# Minibinder variants against UPF0102 protein A3729_02680

The target is UPF0102 protein A3729_02680, from Oceanospirillales.

Target sequence: MLSKGLAYEQIAEKYLRTQGLKSITNNYRSKFGEIDLIMGDKNTLVFIEVRYRARNNYGIAAETVTPHKQKKIIKTASIFLSHKKLWNMPCRFDVISISQKENSLSEQIHWHKAAFDASY

Starting binder: PRPGESREERNRRQRRHFVHAAAEFAVEALTYMAHKKGRTGGLRAYLRRLLAAETPAEFEAVLRQILERFGITEEDKEDYLL

Predicted structure:
Amino acid sequence: MLSKGLAYEQIAEKYLRTQGLKSITNNYRSKFGEIDLIMGDKNTLVFIEVRYRARNNYGIAAETVTPHKQKKIIKTASIFLSHKKLWNMPCRFDVISISQKENSLSEQIHWHKAAFDASY
Amino acid sequence: PRPGESREERNRRQRRHFVHAAAEFAVEALTYMAHKKGRTGGLRAYLRRLLAAETPAEFEAVLRQILERFGITEEDKEDYLL
């Protein structure tokens, strides 16, 4: 049985593939953090955080990745770039938020392109 | 992105930030591995140079010197995903 997190990551990956992105690596881990999906968008490397929002969570902040989590993702991305020698590739950090509205059987996918970057 | 910043300028700024982030991670990992090997003499000076790196080439050069100086192997690196 897939964990809830893995199932949402698969949903996000499938959605992004329909949008033209190419899968590179899933669940890339370092000792200090992990990245849910790493995909290619033409010549841009995309680091993707997948989030699930509980029903009726209406706060805009609920779709934001905390500064602490951003730092972990950025550090892990830096390790990926170092290991793969991809320092010169353009990069961005996206967030996929998956939610299910009350009284609906379908899930909604919100794609926040360039939700944060590696600088202040 | 910053106002007036070209895509090339943004890529350079982002690369510099990635180098800094990688150096912060590497300092933690290298400190642990050097202590595990019992070889810490002069480590702080090398780590300071690593943190000062502004380009990937500078970072990689200093990192290589540290790995050689302190006997840090590929097996050690795999433990920290370095």

All structures and effects on binding described here are computed predictions, not laboratory measurements.

## 1. Asn11→Gln

Asn11→Gln, in the binder's first helix, is expected to reduce affinity. Asn11 only grazes target Pro90, and the candidate cannot be placed reliably, so the contacts offer no explanation. The starting binder remains the working design.

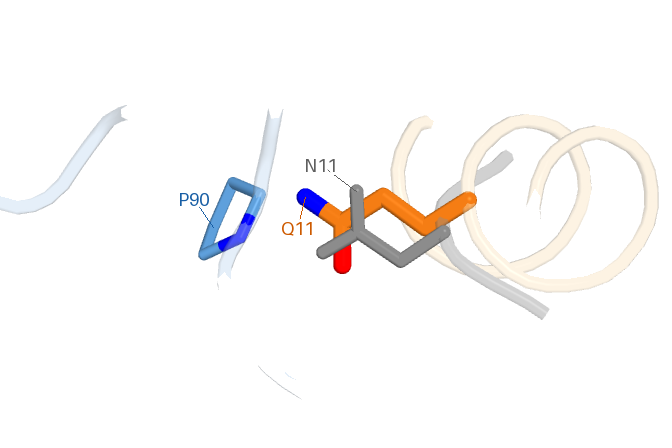
Asn11→Gln beside target Pro90, with the old side chain gray, the new one orange and the target blue. Throughout, dashed lines are the polar contacts of just the one model drawn; the discussion ignores those that don't recur across predictions.

## 2. Asn11→Leu, Glu60→Arg

Pairing Asn11→Leu with Glu60→Arg in helix 3 is predicted to destabilize the complex. No dependable binding mode emerges. Glu60 normally forms a salt bridge with target Lys85 and a hydrogen bond with target Trp87. Arginine could repel that lysine, although Leu11 may share the blame.

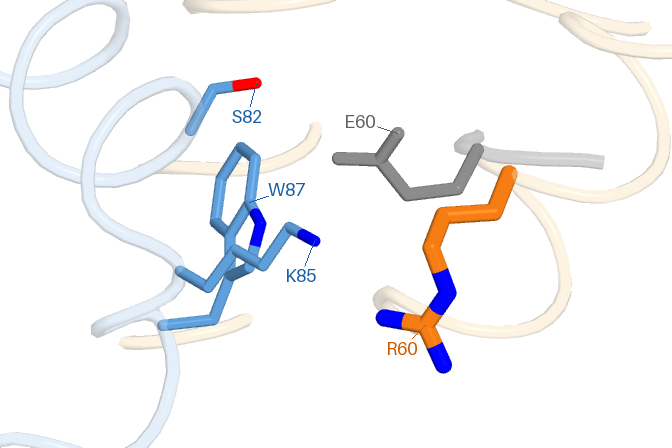
Glu60→Arg with target Ser82, Lys85 and Trp87.

## 3. Glu78→Tyr

Glu78→Tyr, in helix 4, is expected to enhance affinity greatly, giving a new working design. The glutamate has no steady partner, whereas tyrosine packs against target Ile79 and His83 and hydrogen-bonds to target Ser82 and the backbone of Ser82 and His83. A ring tipped with a hydroxyl seems well matched to this partly greasy, partly polar patch. Binder Glu74 also gains a salt bridge to target Lys85.

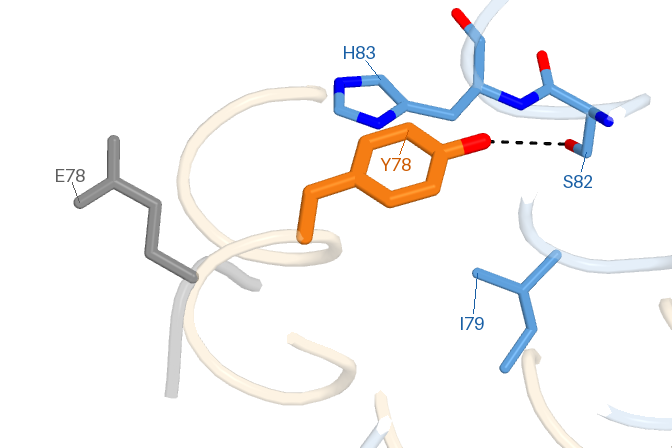
Glu78→Tyr with target Ile79, Ser82 and His83.

## 4. His17→Ile, Phe18→Leu, Leu82→Pro

Reduced affinity is expected from His17→Ile and Phe18→Leu in helix 1, combined with the C-terminal Leu82→Pro. Isoleucine touches more of the target's tail but cannot keep histidine's hydrogen bond to the Ala118 backbone there. Leu18 loses phenylalanine's contacts with target Trp87, Cys91 and Phe93. Proline trades target Tyr28 for Lys31, and neighboring binder Leu81 loses its backbone hydrogen bond to that lysine. These effects cannot be separated.

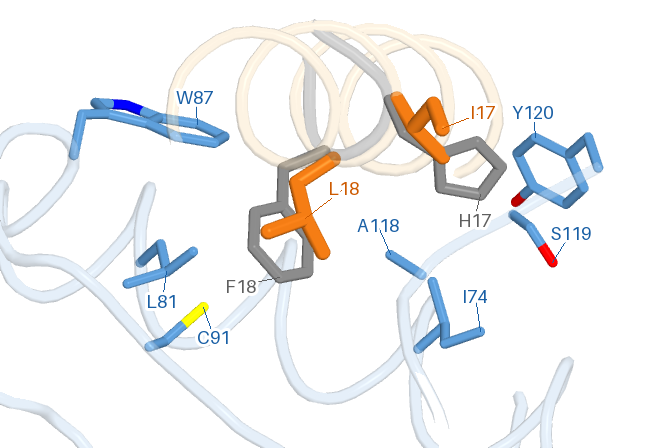
Phe18→Leu and His17→Ile with target residues including Trp87, Cys91, Ala118 and Tyr120.

## 5. Gln14→Arg, His17→Gln, Phe18→Leu

Together, Gln14→Arg, His17→Gln and Phe18→Leu are predicted to destabilize the complex severely. Arg14 gains a salt bridge to target Asp117 but gives up hydrogen bonds to the target backbone at Cys91 and Ala118. Position 17 loses its backbone partner too, and Leu18 covers less surface than phenylalanine. The charge pair may be a poor substitute for those directional bonds.

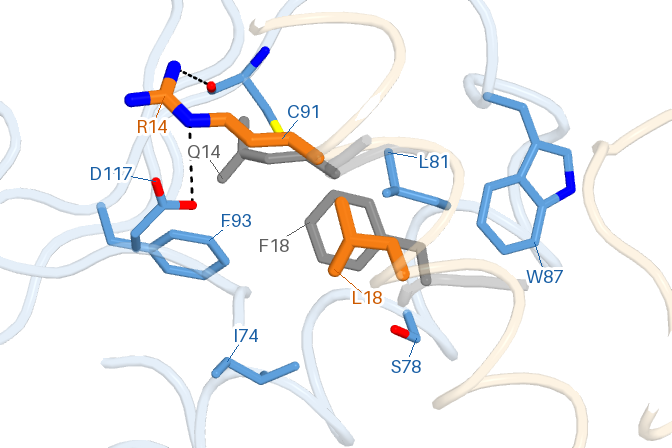
Phe18→Leu and Gln14→Arg with target residues including Ser78, Cys91 and Asp117.

## 6. Phe59→Asp, Leu82→Phe

The candidate carrying Phe59→Asp and Leu82→Phe is expected to have sharply reduced affinity, and its placement is uncertain. In the working design, Phe59 in helix 3 rests on target Trp87, and Leu82 on target Tyr28 and Ser30. Either charge beside the tryptophan or bulk at the terminus could be responsible.

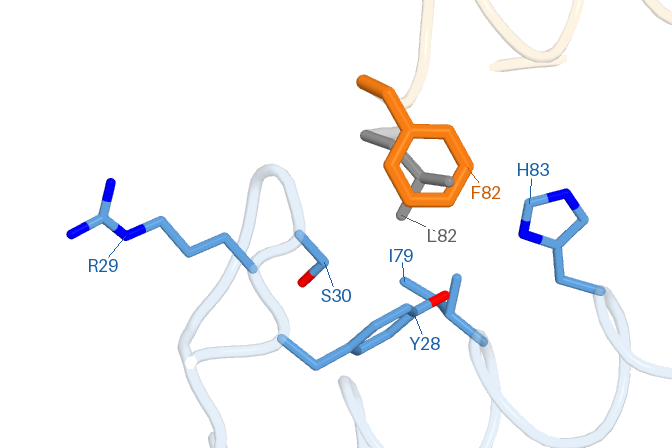
Leu82→Phe laid onto the earlier pose, near target Tyr28, Arg29, Ser30, Ile79 and His83.

## 7. Glu60→Gln

On its own, Glu60→Gln is predicted to destabilize the complex strongly. The salt bridge to target Lys85 and the hydrogen bond to target Trp87 both fade to glancing contact. Since the two side chains are nearly the same size, the negative charge is probably what matters.

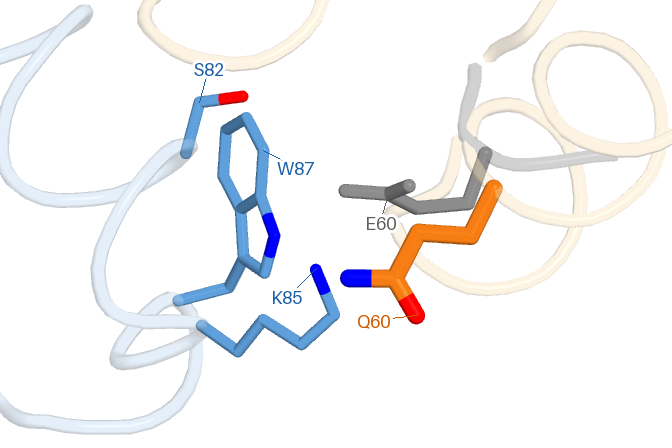
Glu60→Gln with target Ser82, Lys85 and Trp87.

## 8. Glu74→Tyr

Expected affinity is essentially unchanged by Glu74→Tyr in helix 4, and the replacement is not kept. Tyrosine lies against target Lys85 instead of pairing with its charge. It also hydrogen-bonds to the backbone of target Ser82, while binder Tyr78 loses that same bond. Gains and losses appear to cancel.

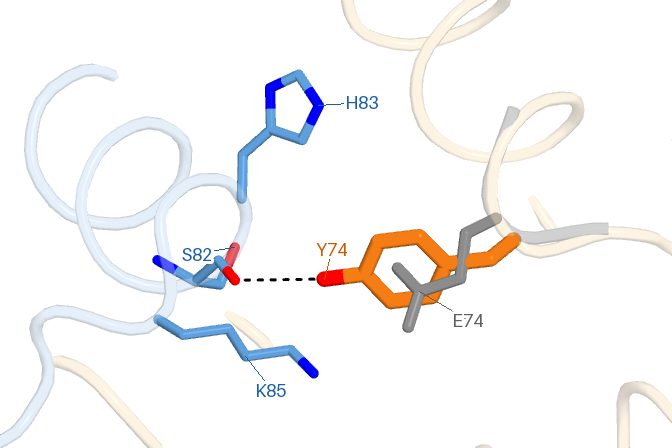
Glu74→Tyr with target Ser82, His83 and Lys85.

## 9. Phe59→Gly, Leu82→Phe

Marked destabilization is predicted for Phe59→Gly with Leu82→Phe, which yield no reliable complex. Glycine removes the ring that meets target Trp87 and may loosen helix 3. However, this candidate shares Phe82 with candidate 6, which casts suspicion on that replacement without isolating it.

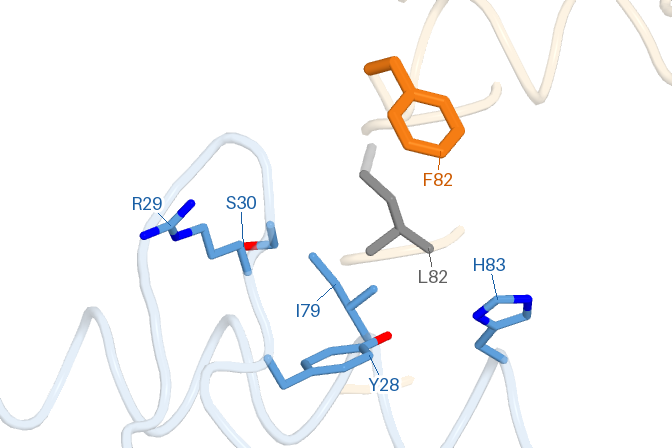
Leu82→Phe superimposed on the earlier pose, near target Tyr28, Arg29, Ser30, Ile79 and His83.

## 10. Arg15→Asn

Arg15→Asn, in helix 1, is expected to reduce affinity greatly. Arginine hydrogen-bonds to the backbone of target Trp87, and asparagine seems too short to do so. Nearby binder residues also lose interactions with target Pro90, Asp117 and Ala118, suggesting that Arg15 helps seat this stretch of helix.

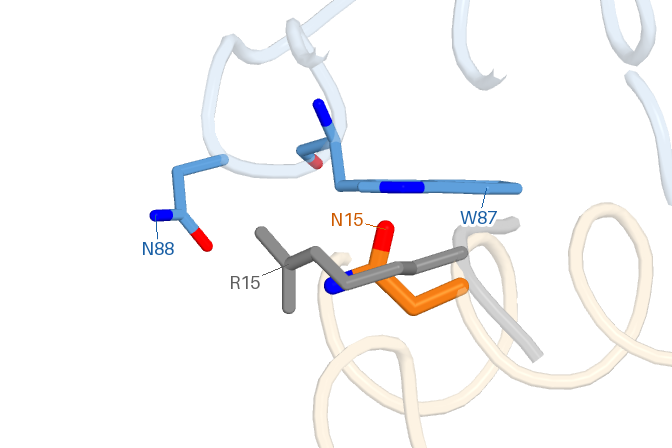
Arg15→Asn with target Trp87 and Asn88.

## 11. Arg15→His, Tyr80→Gln

With Arg15→His and Tyr80→Gln, the complex is predicted to be far less stable. The binder's position is unresolved, but histidine plausibly falls short of the target's Trp87 backbone, and glutamine removes the helix 4 ring that lies against target Lys31.

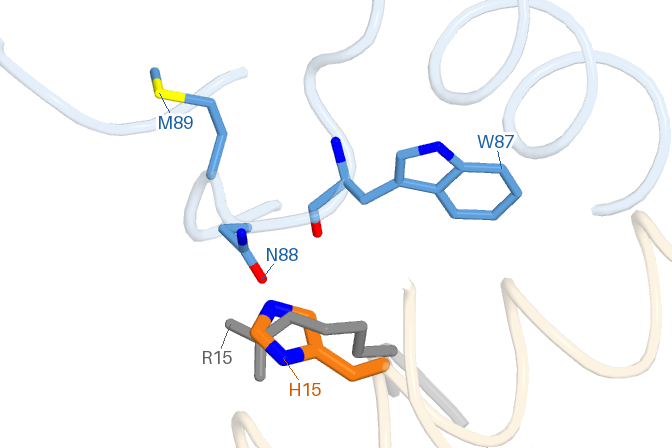
Arg15→His with target Trp87, Asn88 and Met89.

## 12. Phe18→Val, Glu60→Gly

A large reduction in affinity is expected from Phe18→Val plus Glu60→Gly, again without a trustworthy structure. Valine may be too short for the hydrophobic patch around target Leu81, Trp87 and Phe93, while glycine deletes the carboxylate implicated by candidate 7. Neither residue favors a helix.

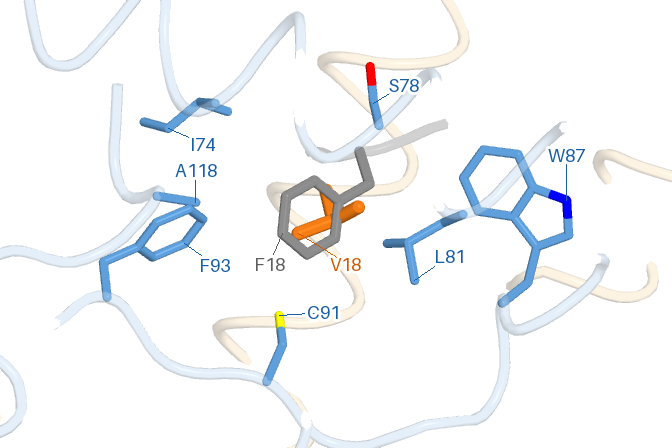
Phe18→Val with target residues including Leu81, Trp87, Cys91 and Phe93.

## 13. Arg10→Phe, Asn11→Gln, Phe18→Leu

The helix 1 replacements Arg10→Phe, Asn11→Gln and Phe18→Leu are predicted to stabilize the complex, and all enter the working design. Phe10 packs against target Asp117, where arginine makes no lasting contact. Gln11 stays on target Pro90 and adds a hydrogen bond to the adjacent Cys91 backbone. Leu18 packs less widely than phenylalanine, but its backbone bonds to target Ser78. Gln11 and Leu18 both appear in poorer candidates above, so the benefit may come from Phe10 or from the combination.

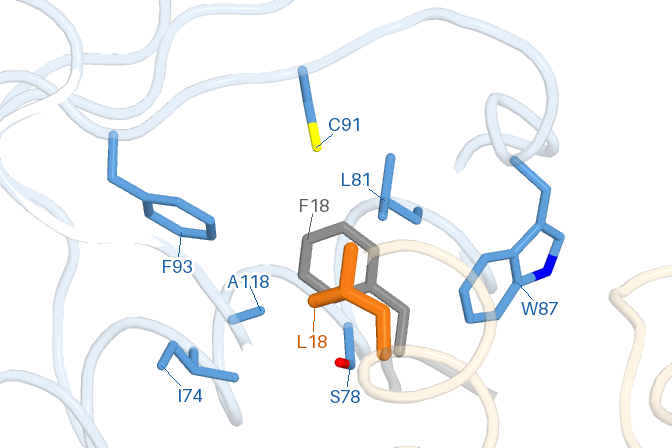
Phe18→Leu with target residues including Ser78, Leu81, Trp87 and Ala118.

## 14. Phe10→Tyr, Phe25→Ala

Phe10→Tyr and Phe25→Ala are together expected to enhance affinity, and both are carried forward. Tyrosine keeps the packing on target Asp117 and adds a hydrogen bond to it. Farther along helix 1, Ala25 still touches target Phe32, Lys75 and Ile79 but leaves target Ser78, which binder Ala22 now engages. Binder Glu24 gains a salt bridge to target Lys75, while Glu74 loses its own to target Lys85. Removing the ring may let the helix settle closer, though neither replacement is tested alone.

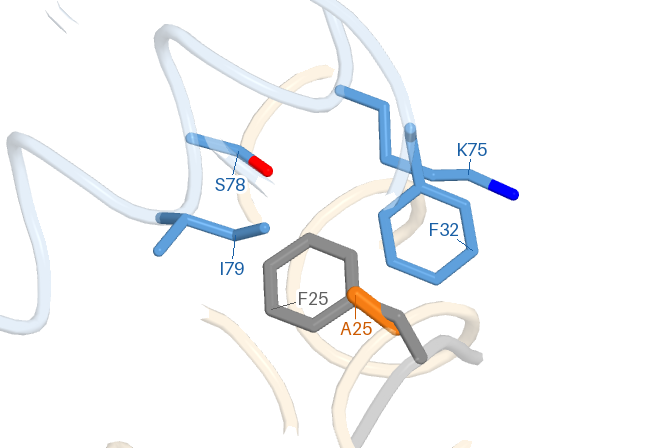
Phe25→Ala with target Phe32, Lys75, Ser78 and Ile79.

## 15. Arg7→Phe, Glu24→Lys, Glu28→Ala

Predicted stability holds level with Arg7→Phe, Glu24→Lys and Glu28→Ala, all in helix 1, so the working design stands. Lys24 forfeits the salt bridge to target Lys75, and Ala28 only brushes target Phe32, against which glutamate packs. New contacts may compensate: Phe7 meets target Pro90, and binder Arg13 pairs with target Asp117.

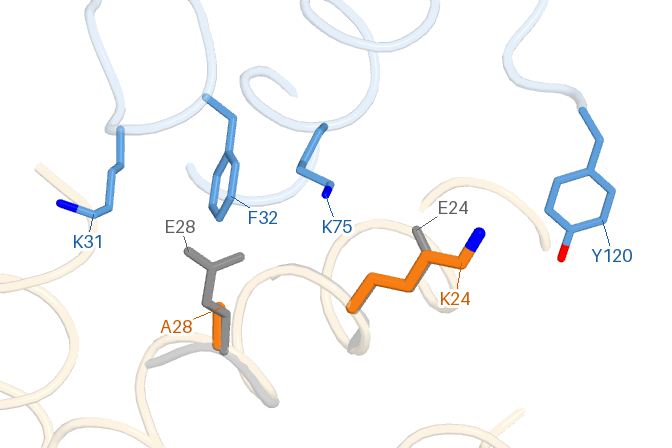
Glu24→Lys and Glu28→Ala with target Lys31, Phe32, Lys75 and Tyr120.

## 16. Glu24→Ser, Phe59→Ala

Glu24→Ser and Phe59→Ala leave expected affinity about the same and are not adopted. Serine holds target Lys75 through a hydrogen bond in place of the salt bridge. Ala59 loses contact with target Trp87, which binder Leu18 picks up, and binder Glu60 loses its hydrogen bonds to target Ser82 and Trp87. The Phe59 ring thus looks dispensable here.

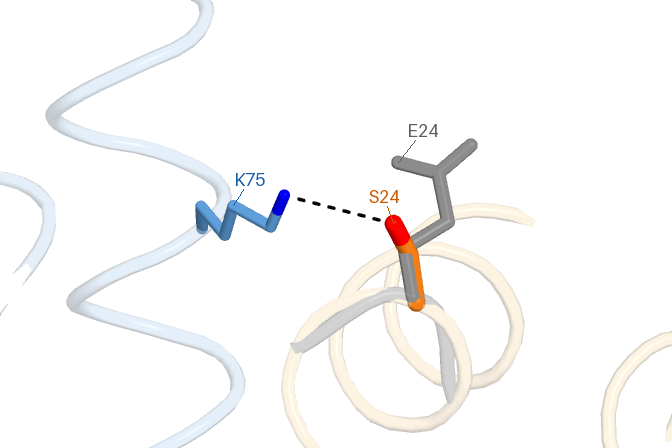
Glu24→Ser with target Lys75.

## 17. Arg13→Gln, Phe59→Tyr, Tyr78→Trp

Little change in stability is predicted for Arg13→Gln, Phe59→Tyr and Tyr78→Trp, and the working design is retained. Gln13 drops a hydrogen bond to target Ser119, while Tyr59 preserves the packing on target Trp87. Trp78 lies against target Ser82 and His83 without tyrosine's hydrogen bonds, hinting that aromatic coverage supplies much of this position's value.

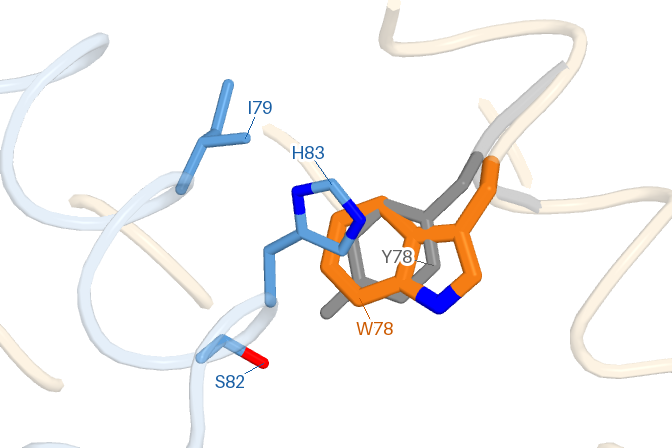
Tyr78→Trp with target Ile79, Ser82 and His83.

## 18. Pro56→Leu, Leu81→Gln

Combining Pro56→Leu in helix 3 with Leu81→Gln in helix 4 is expected to reduce affinity steeply. Leu56 touches target Trp87 just as proline does. Gln81, however, loses leucine's packing on target Phe32 and Ile79 and its backbone hydrogen bond with target Lys31. Binder Tyr10 also releases target Asp117. A polar group on a hydrophobic patch is the likelier cause, though Leu56 cannot be excluded.

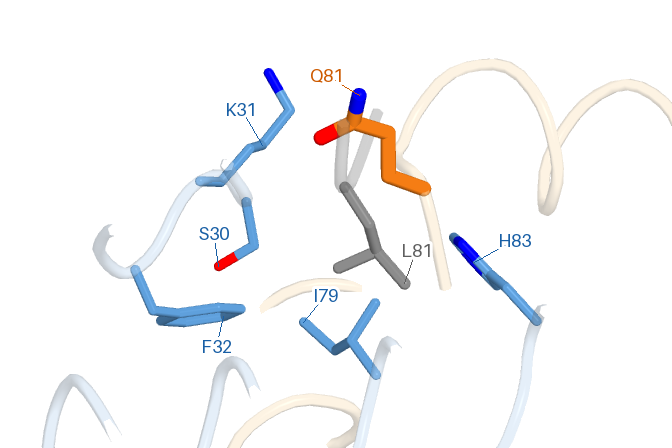
Leu81→Gln with target Ser30, Lys31, Phe32, Ile79 and His83.

## The final design and what the target favors

Candidate 14 ranks best, with predicted affinity far above that of the start. It carries Arg10→Tyr, Asn11→Gln, Phe18→Leu, Phe25→Ala and Glu78→Tyr.

Final binder: PRPGESREEYQRRQRRHLVHAAAEAAVEALTYMAHKKGRTGGLRAYLRRLLAAETPAEFEAVLRQILERFGITEEDKYDYLL

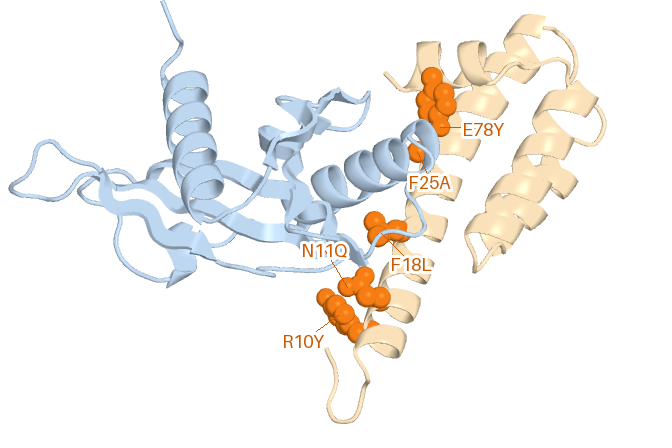
The final complex, with the target pale blue, the binder pale orange and side chains that differ from the start as orange spheres.

The predictions favor a first helix whose long polar side chains, notably Gln14 and Arg15, reach the target backbone at Cys91, Ala118 and Trp87. Tyr10, Gln11, Leu18 and a small Ala25 do well in combination. Helix 3 is best served by an acidic Glu60 near target Lys85 and Trp87. In helix 4, the preference is for an aromatic residue at 78 against target His83 and, less certainly, a hydrophobic leucine at 81 against target Phe32 and Ile79.

Binder positions 24, 28, 59 and 74 tolerate some variation. The predictions argue against shortening Arg15 or neutralizing Glu60 and, from combined replacements only, against arginine at 14, a polar residue at 81 or phenylalanine at 82.